The target is a plasmid stabilization system protein from Methanomicrobiales.

Target sequence: MKPFDIVIIPPAERDLARLDPPSAQRIQKALADLAHEENPYRFLKRLEGNHTPPFFSLRVGKYRAILKIHNERLIIIVIEVGPRRTVYRTF

Starting minibinder sequence: SEEEERLSRELYFEMIDVFVDAFEAVSEISKASKSKSAIKEAIEIVSKALARLRSLPEKLKKSKAPGAKRRVKRIEEFIDYFEALERALRALL

The two are predicted to dock like this:
Amino acid sequence: MKPFDIVIIPPAERDLARLDPPSAQRIQKALADLAHEENPYRFLKRLEGNHTPPFFSLRVGKYRAILKIHNERLIIIVIEVGPRRTVYRTF
Amino acid sequence: SEEEERLSRELYFEMIDVFVDAFEAVSEISKASKSKSAIKEAIEIVSKALARLRSLPEKLKKSKAPGAKRRVKRIEEFIDYFEALERALRALL
Repeated sequence: MKPFDIVIIPPAERDLARLDPPSAQRIQKALADLAHEENPYRFLKRLEGNHTPPFFSLRVGKYRAILKIHNERLIIIVIEVGPRRTVYRTF
Repeated sequence: SEEEERLSRELYFEMIDVFVDAFEAVSEISKASKSKSAIKEAIEIVSKALARLRSLPEKLKKSKAPGAKRRVKRIEEFIDYFEALERALRALL
């Protein structure tokens, strides 16, 4: 099984850079682990709405990462990273 | 209202797709070629994305939806990134 590639868009890279290093590292580790899962959807919450393709949320402690997933290309795109309250207020 | 929040979220999700689709397309062009033709194609993609990103913030700025202010701030970050990228691409011509 080939792992997913993780693509972090530049605004999300800045999100990670604003976090303390241990928190950012924990999130990056969780994303790497997700990329190697046979069924990554087991660990994700689908966000409400009829948006196509849908957005997903990955929980990492008090943080959330908002993702899009391209199964055919095996790519996980990280859209936003932040504390739960910040993320859910936006999404 | 709940309807205002739903519309604000949908508009924001559309703007995310505008940014992501353009970002991926430019990344793909850059991997395939560094020719001036490829650079001009990348500029066209970024310019079209910028036009779309700029056209919709007024609806979000006027929205009373709880997340609207943060969504506007995020779209401004998308715009800032593509403006810098467009300048960098034009400098290569």

All structures and effects on binding described here are computed estimates, and none has been tested by experiment.

Applied to the starting binder, F13M and R70F are predicted to benefit binding. In helix 1, M13 rests against the target's H51, F55 and F91, as the phenylalanine does before the change. In helix 3, R70 touches target T86 but lies near the like charge of target R89, whereas F70 packs against R89. Relief of that repulsion is a plausible reason for the gain, though neither substitution is tested alone. Binder E24 also gains contacts with target H70 and I77. This becomes the working design.

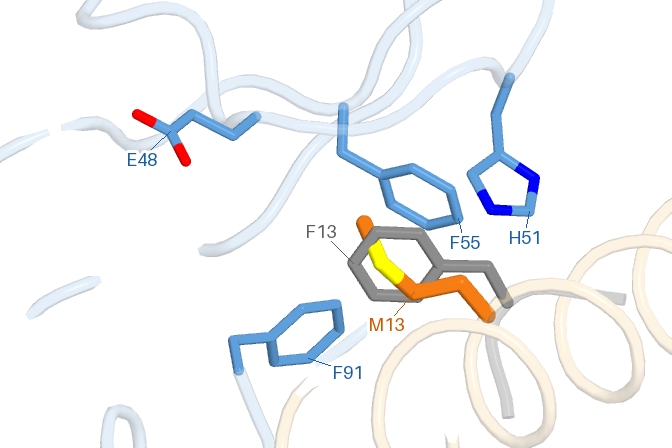
F13M beside target E48, H51, F55 and F91, with the old side chain in gray, the new one in orange and target residues in blue. Here and below, any dashes link polar atoms that lie close in one sampled model; the discussion ignores those that don't recur across predictions.

Introducing E5Q and F78M into the working design greatly decreases its predicted affinity. Position 5, in helix 1, makes no lasting contact with either side chain. In helix 3, F78 lies against target P11, while M78 meets I9 and P10 instead. The binder shifts, and its R9 loses hydrogen bonds to the backbone of target E48 and F91, so the cost may come from the rearrangement as a whole. Neither substitution is kept.

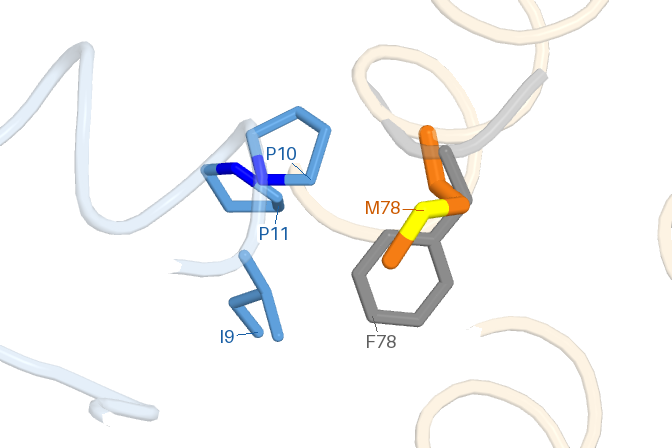
F78M near target I9, P10 and P11, with the old binder laid onto the new pose.

The E14P and F19I variant, set against the working design, is predicted to be a far weaker binder. Before the change, E14 only grazes target H51, and F19 covers target I9 and P11. The variant cannot be placed reliably on the target, so its contacts are unknown. Proline could disrupt helix 1, and isoleucine may not reach as far as the aromatic ring. The pair is dropped.

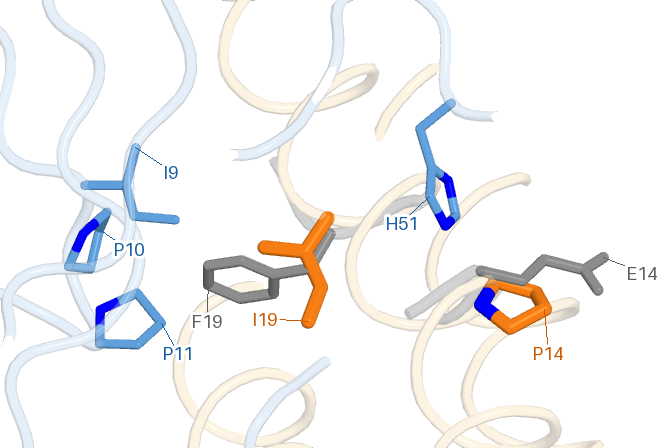
F19I and E14P with target I9, P10, P11 and H51.

For E5W with R9L, the predicted change in binding is a decrease. W5 gains a contact with target F91, and L9, a turn along helix 1, still touches that residue. Leucine, however, cannot make the arginine's hydrogen bonds to the backbone of target E48 and F91, and binder Y12 and R74 lose their hold on target E80. The added hydrophobic contact seems not to repay these polar losses, and the working design stands.

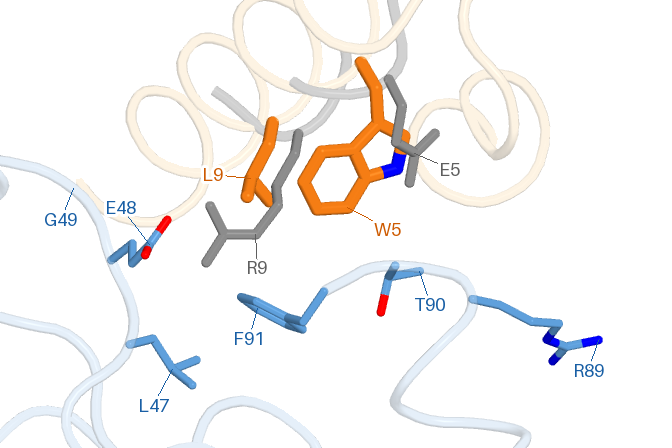
R9L and E5W near target E48, T90 and F91.

Carrying Y12Q and R74Y, the binder is expected to bind far worse than the working design. Y12, in helix 1, hydrogen-bonds to target E80 and lies against T90 and F91, which Q12 hardly reaches. R74, in helix 3, forms salt bridges with target D15 and E80 and a hydrogen bond to the backbone of I79. Y74 offers only packing against target P11 and T90, and the binder moves. Leaving the acidic patch without its partners probably contributes, and neither substitution is retained.

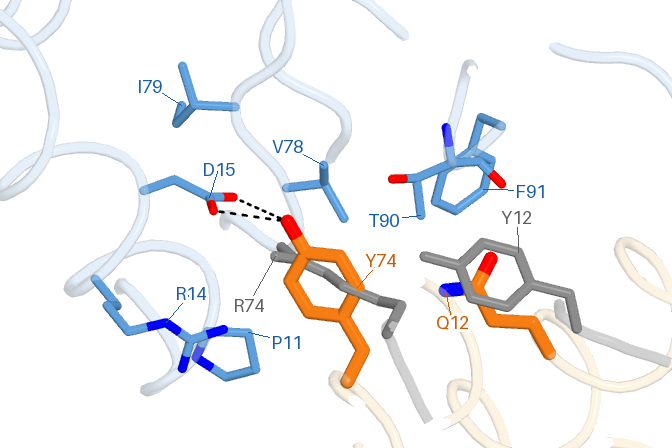
R74Y and Y12Q with target P11, D15, I79, T90 and F91.

Following R9Q and Y12R, predicted binding is sharply reduced. Q9 keeps the hydrogen bond to the backbone of target F91 but not the one to E48. R12 looks well placed, with a salt bridge to target E80 and a hydrogen bond to the backbone of T90. Yet binder R71 loses its contacts with target T90, and binder R74 its bond to target I79. The new arginine may be competing with those already there. The design is set aside.

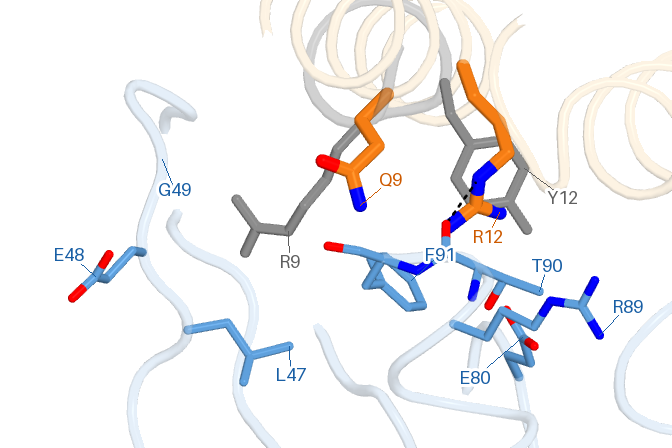
Y12R and R9Q among target E48, E80, T90 and F91.

Applied to the working design, E5R and E14D are predicted to be roughly neutral for binding. R5, like E5, finds no steady partner. D14 turns a glancing contact with target H51 into a hydrogen bond, but binder D17 loses its own bond to that histidine. This looks like an even exchange, and the working design is unchanged.

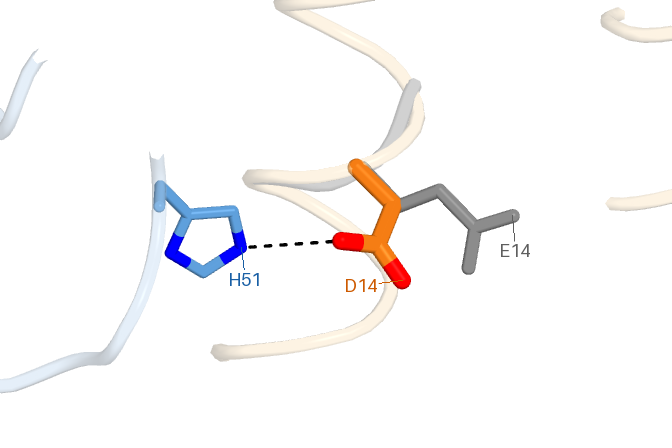
E14D beside target H51.

Introducing R9N and R74W greatly lowers the binder's computed affinity. No dependable bound structure emerges, so only the old contacts offer clues. Asparagine is probably too short to bridge the backbone of target E48 and F91 as R9 does, and tryptophan has no charge to pair with target D15 and E80. Both are discarded.

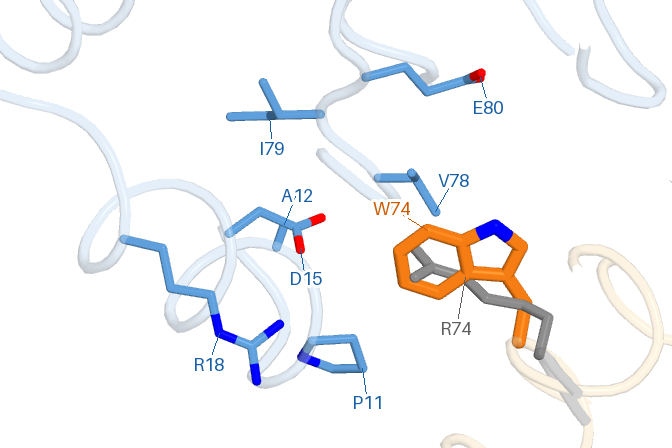
R74W with target P11, D15, R18, I79 and E80.

The R71S and R74Y variant is modelled as a much weaker binder than the working design. R71, in helix 3, normally lies against target T90 and hydrogen-bonds to its backbone, while R74 serves the acidic patch. The variant's placement is too uncertain to read contacts from, but removing both arginines plausibly leaves this helix poorly anchored. The arginines stay.

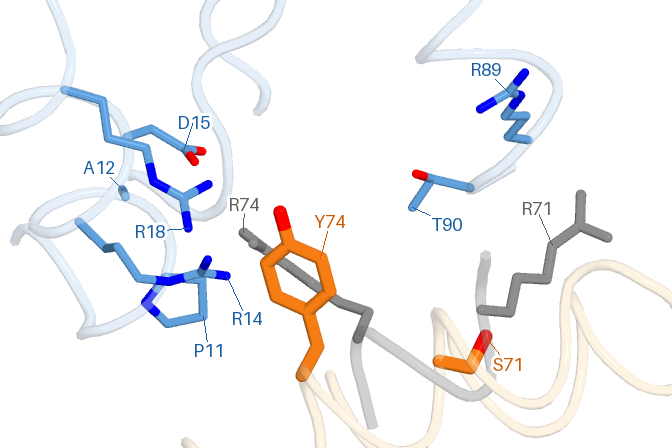
R74Y and R71S with target P11, D15, R18, R89 and T90.

With E24D and R74K, the computed change in binding is a decrease, although both preserve charge. In helix 1, D24 keeps the salt bridge to target R73 but loses the glutamate's contacts with H70 and I77. K74 still pairs with target D15, but gives up the salt bridge to E80, the backbone bond to I79 and the contact with P11. Reach and shape appear to matter as well as charge. Neither is adopted.

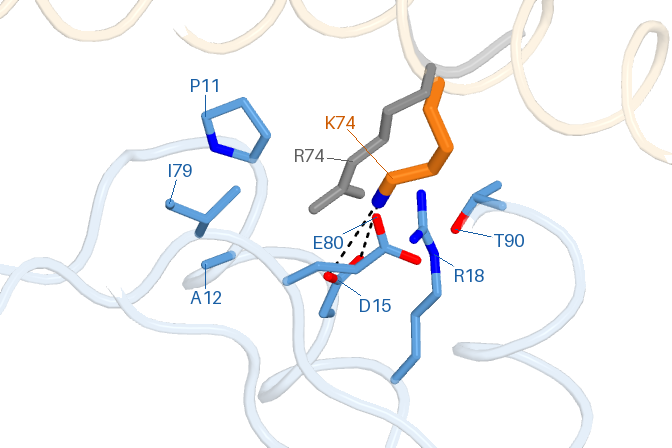
R74K near target P11, D15, R18, I79 and E80.

Carrying E14D and F78K, the binder is predicted to bind better than the working design. D14 again takes over the hydrogen bond to target H51 from binder D17, and K78 rests on target P11 in place of the ring. Binder V20 gains contact with target I79, while binder R74 picks up target T90 and loses P11 and its bond to I79. The neutral result for E14D with E5R hints that F78K matters here, but the contacts do not clearly explain the gain. Both substitutions enter the working design.

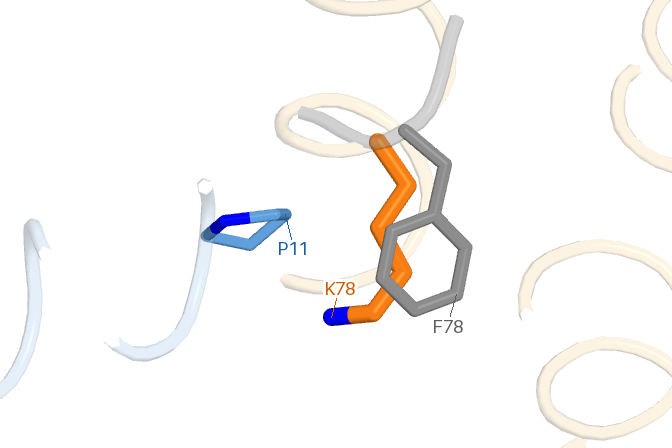
F78K beside target P11.

Following Y12F and R74K, modelled binding is greatly reduced. F12 keeps the packing against target T90 and F91 but lacks the hydroxyl that bonds to E80. K74 holds target D15 and also lets go of E80. Two conservative substitutions thus strip the same carboxylate of its partners, which may explain the size of the loss. The pair is not kept.

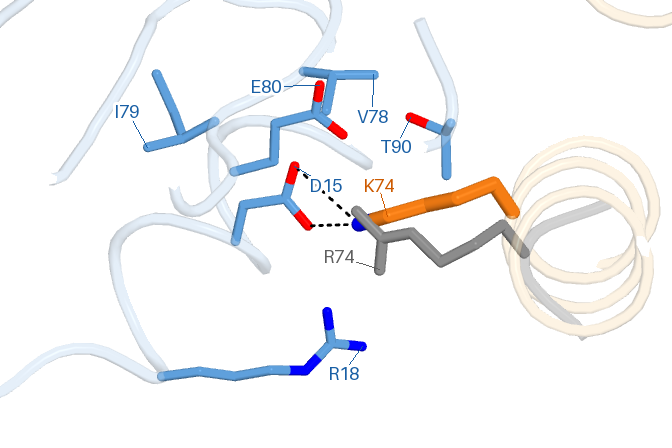
R74K with target D15, R18, E80 and T90.

Applied together, I16M and R71Y are predicted to be strongly detrimental to binding. In helix 1, M16 keeps the isoleucine's contacts with target F55 and I79 and extends to I66 and E80. Y71 touches target V87 but forfeits the arginine's hydrogen bonds to the backbone of R89 and T90. Binder R9, Y12 and F70 also lose contacts with the target's C-terminal residues. A looser hold on that tail seems to outweigh the extra packing, and the working design remains.

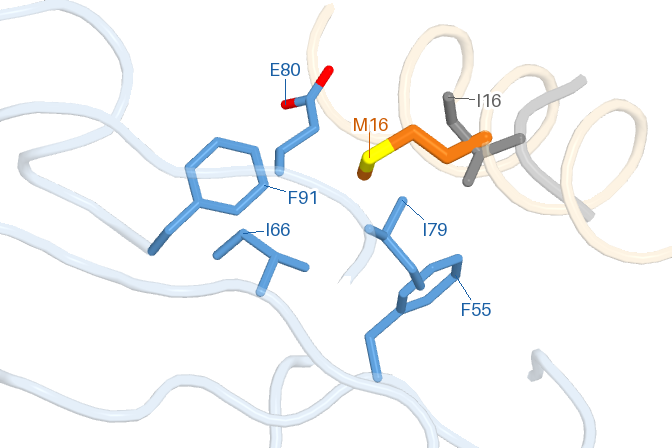
I16M among target F55, I66, I79, E80 and F91.

Introducing R71Y with R74K decreases predicted affinity by a wide margin. Y71 has no stable contact to replace the arginine's backbone bonds, and K74 again pairs with target D15 but not E80. Binder R9 also loses its bonds to target E48 and F91, suggesting that changes in helix 3 can unsettle helix 1. Neither is carried forward.

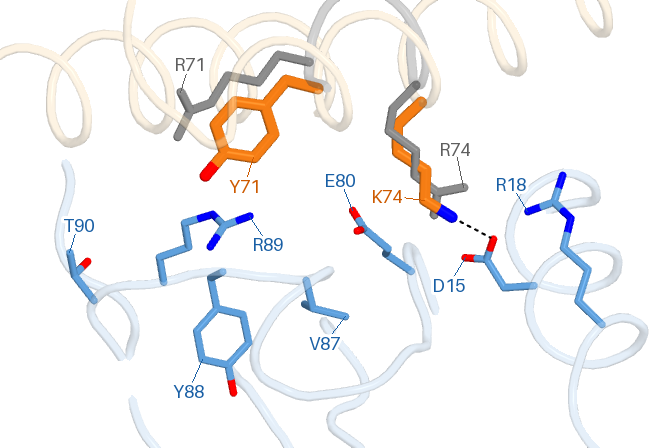
R74K and R71Y near target D15, E80, V87, R89 and T90.

The R71Y and R74Y variant, compared with the working design, is expected to be a far weaker binder. It yields no trustworthy bound arrangement. Tyrosines cannot supply the salt bridges to target D15 and E80, and they presumably reproduce the bonds to the tail's backbone poorly. Both are dropped.

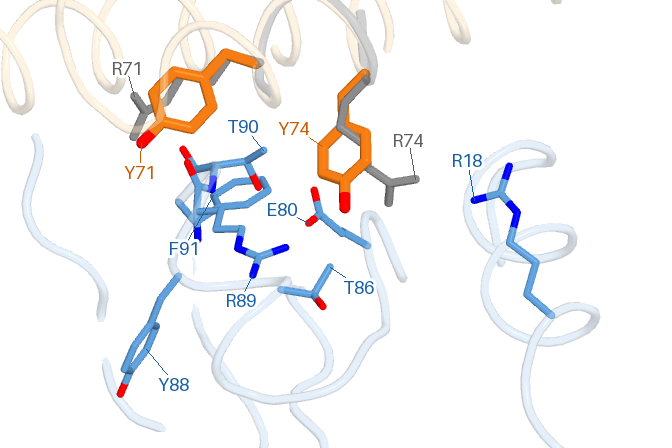
R74Y and R71Y near target R18, E80, R89 and T90, with the variant laid onto the earlier design's pose.

For R9K with F19M, the predicted change in binding is a large decrease. K9 stays against target F91 but makes no hydrogen bond to its backbone or that of E48. M19 retains target I9 and loses P11. New contacts elsewhere, including a salt bridge from binder K78 to target E80, apparently do not compensate. The working design keeps R9 and F19.

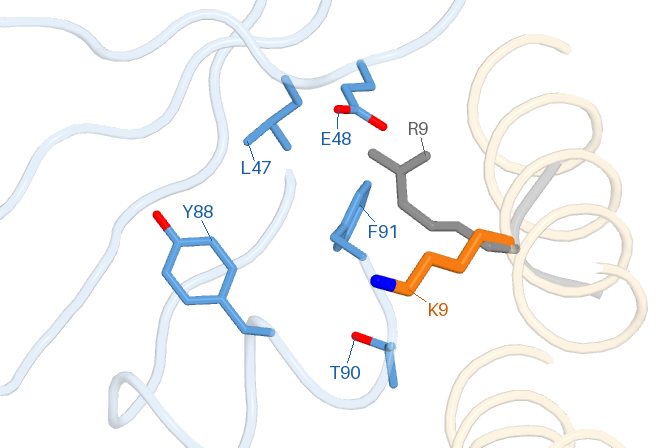
R9K with target L47, E48, T90 and F91.

Carrying I16V and E24L, the binder is predicted to bind better than the working design. The smaller V16 maintains contact with target F55 and I79. L24 gives up the glutamate's hydrogen bond to target H70 and salt bridge to R73, and lies against I75 and I77. Leucine plausibly suits this hydrophobic strand surface, especially as binder E28 pairs with target R73 in this design, though the two substitutions cannot be judged separately. Both are kept, despite lost contacts between binder R74 and target T90 and between binder K78 and target P11.

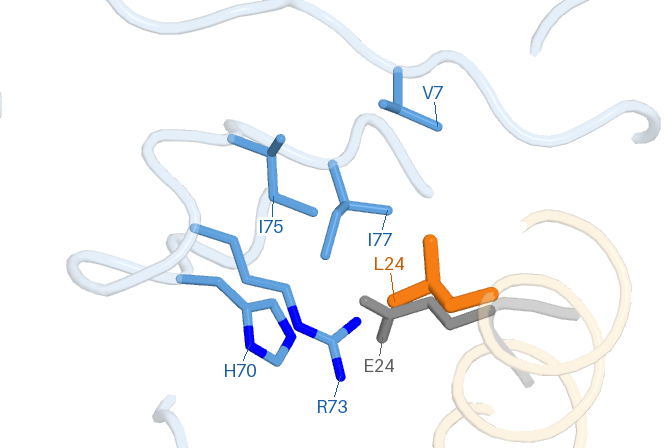
E24L among target V7, H70, R73, I75 and I77.

This is the best design overall. It combines F13M, E14D, I16V, E24L, R70F and F78K, has a confidently modelled interface, and is predicted to bind far better than the starting binder.

Final sequence: SEEEERLSRELYMDMVDVFVDAFLAVSEISKASKSKSAIKEAIEIVSKALARLRSLPEKLKKSKAPGAKFRVKRIEEKIDYFEALERALRALL

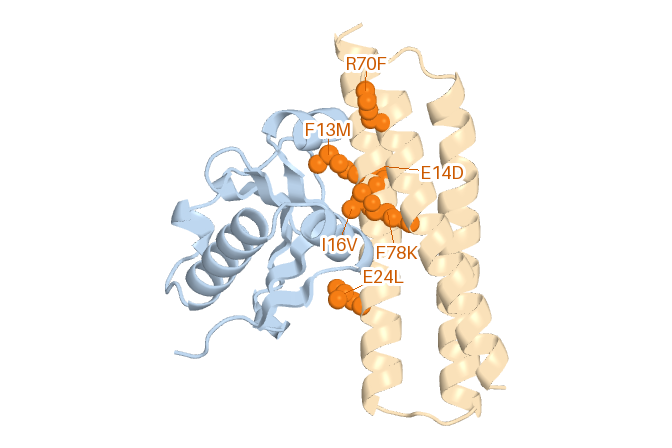
The final complex, with the target in pale blue, the binder in pale orange and side chains that differ from the start as orange spheres.

The predictions favor a binder that holds the target's C-terminal tail and acidic patch through specific polar contacts. These come from R9 at the backbone of target E48 and F91, Y12 at target E80, R71 at the backbone of target T90, and R74 between target D15 and E80. Every design that replaces one of these fares worse, even with lysine at 9 or 74 or phenylalanine at 12, although each carries a second substitution.

Along helix 1, the favored surface is largely hydrophobic: M13 and V16 at target F55, V20 and L24 over the strand bearing target I75, I77 and I79, and aromatic F19 and F23 at target I9 to P11. Around it, binder D14, D17, E28 and E77 meet target H51, K68, R73 and R18 respectively, and uncharged F70 sits beside target R89. The predictions argue against proline within helix 1, against replacing the anchoring arginines with aromatic or shorter side chains, and against gaining packing at the expense of bonds to target E80 or the backbone of the tail.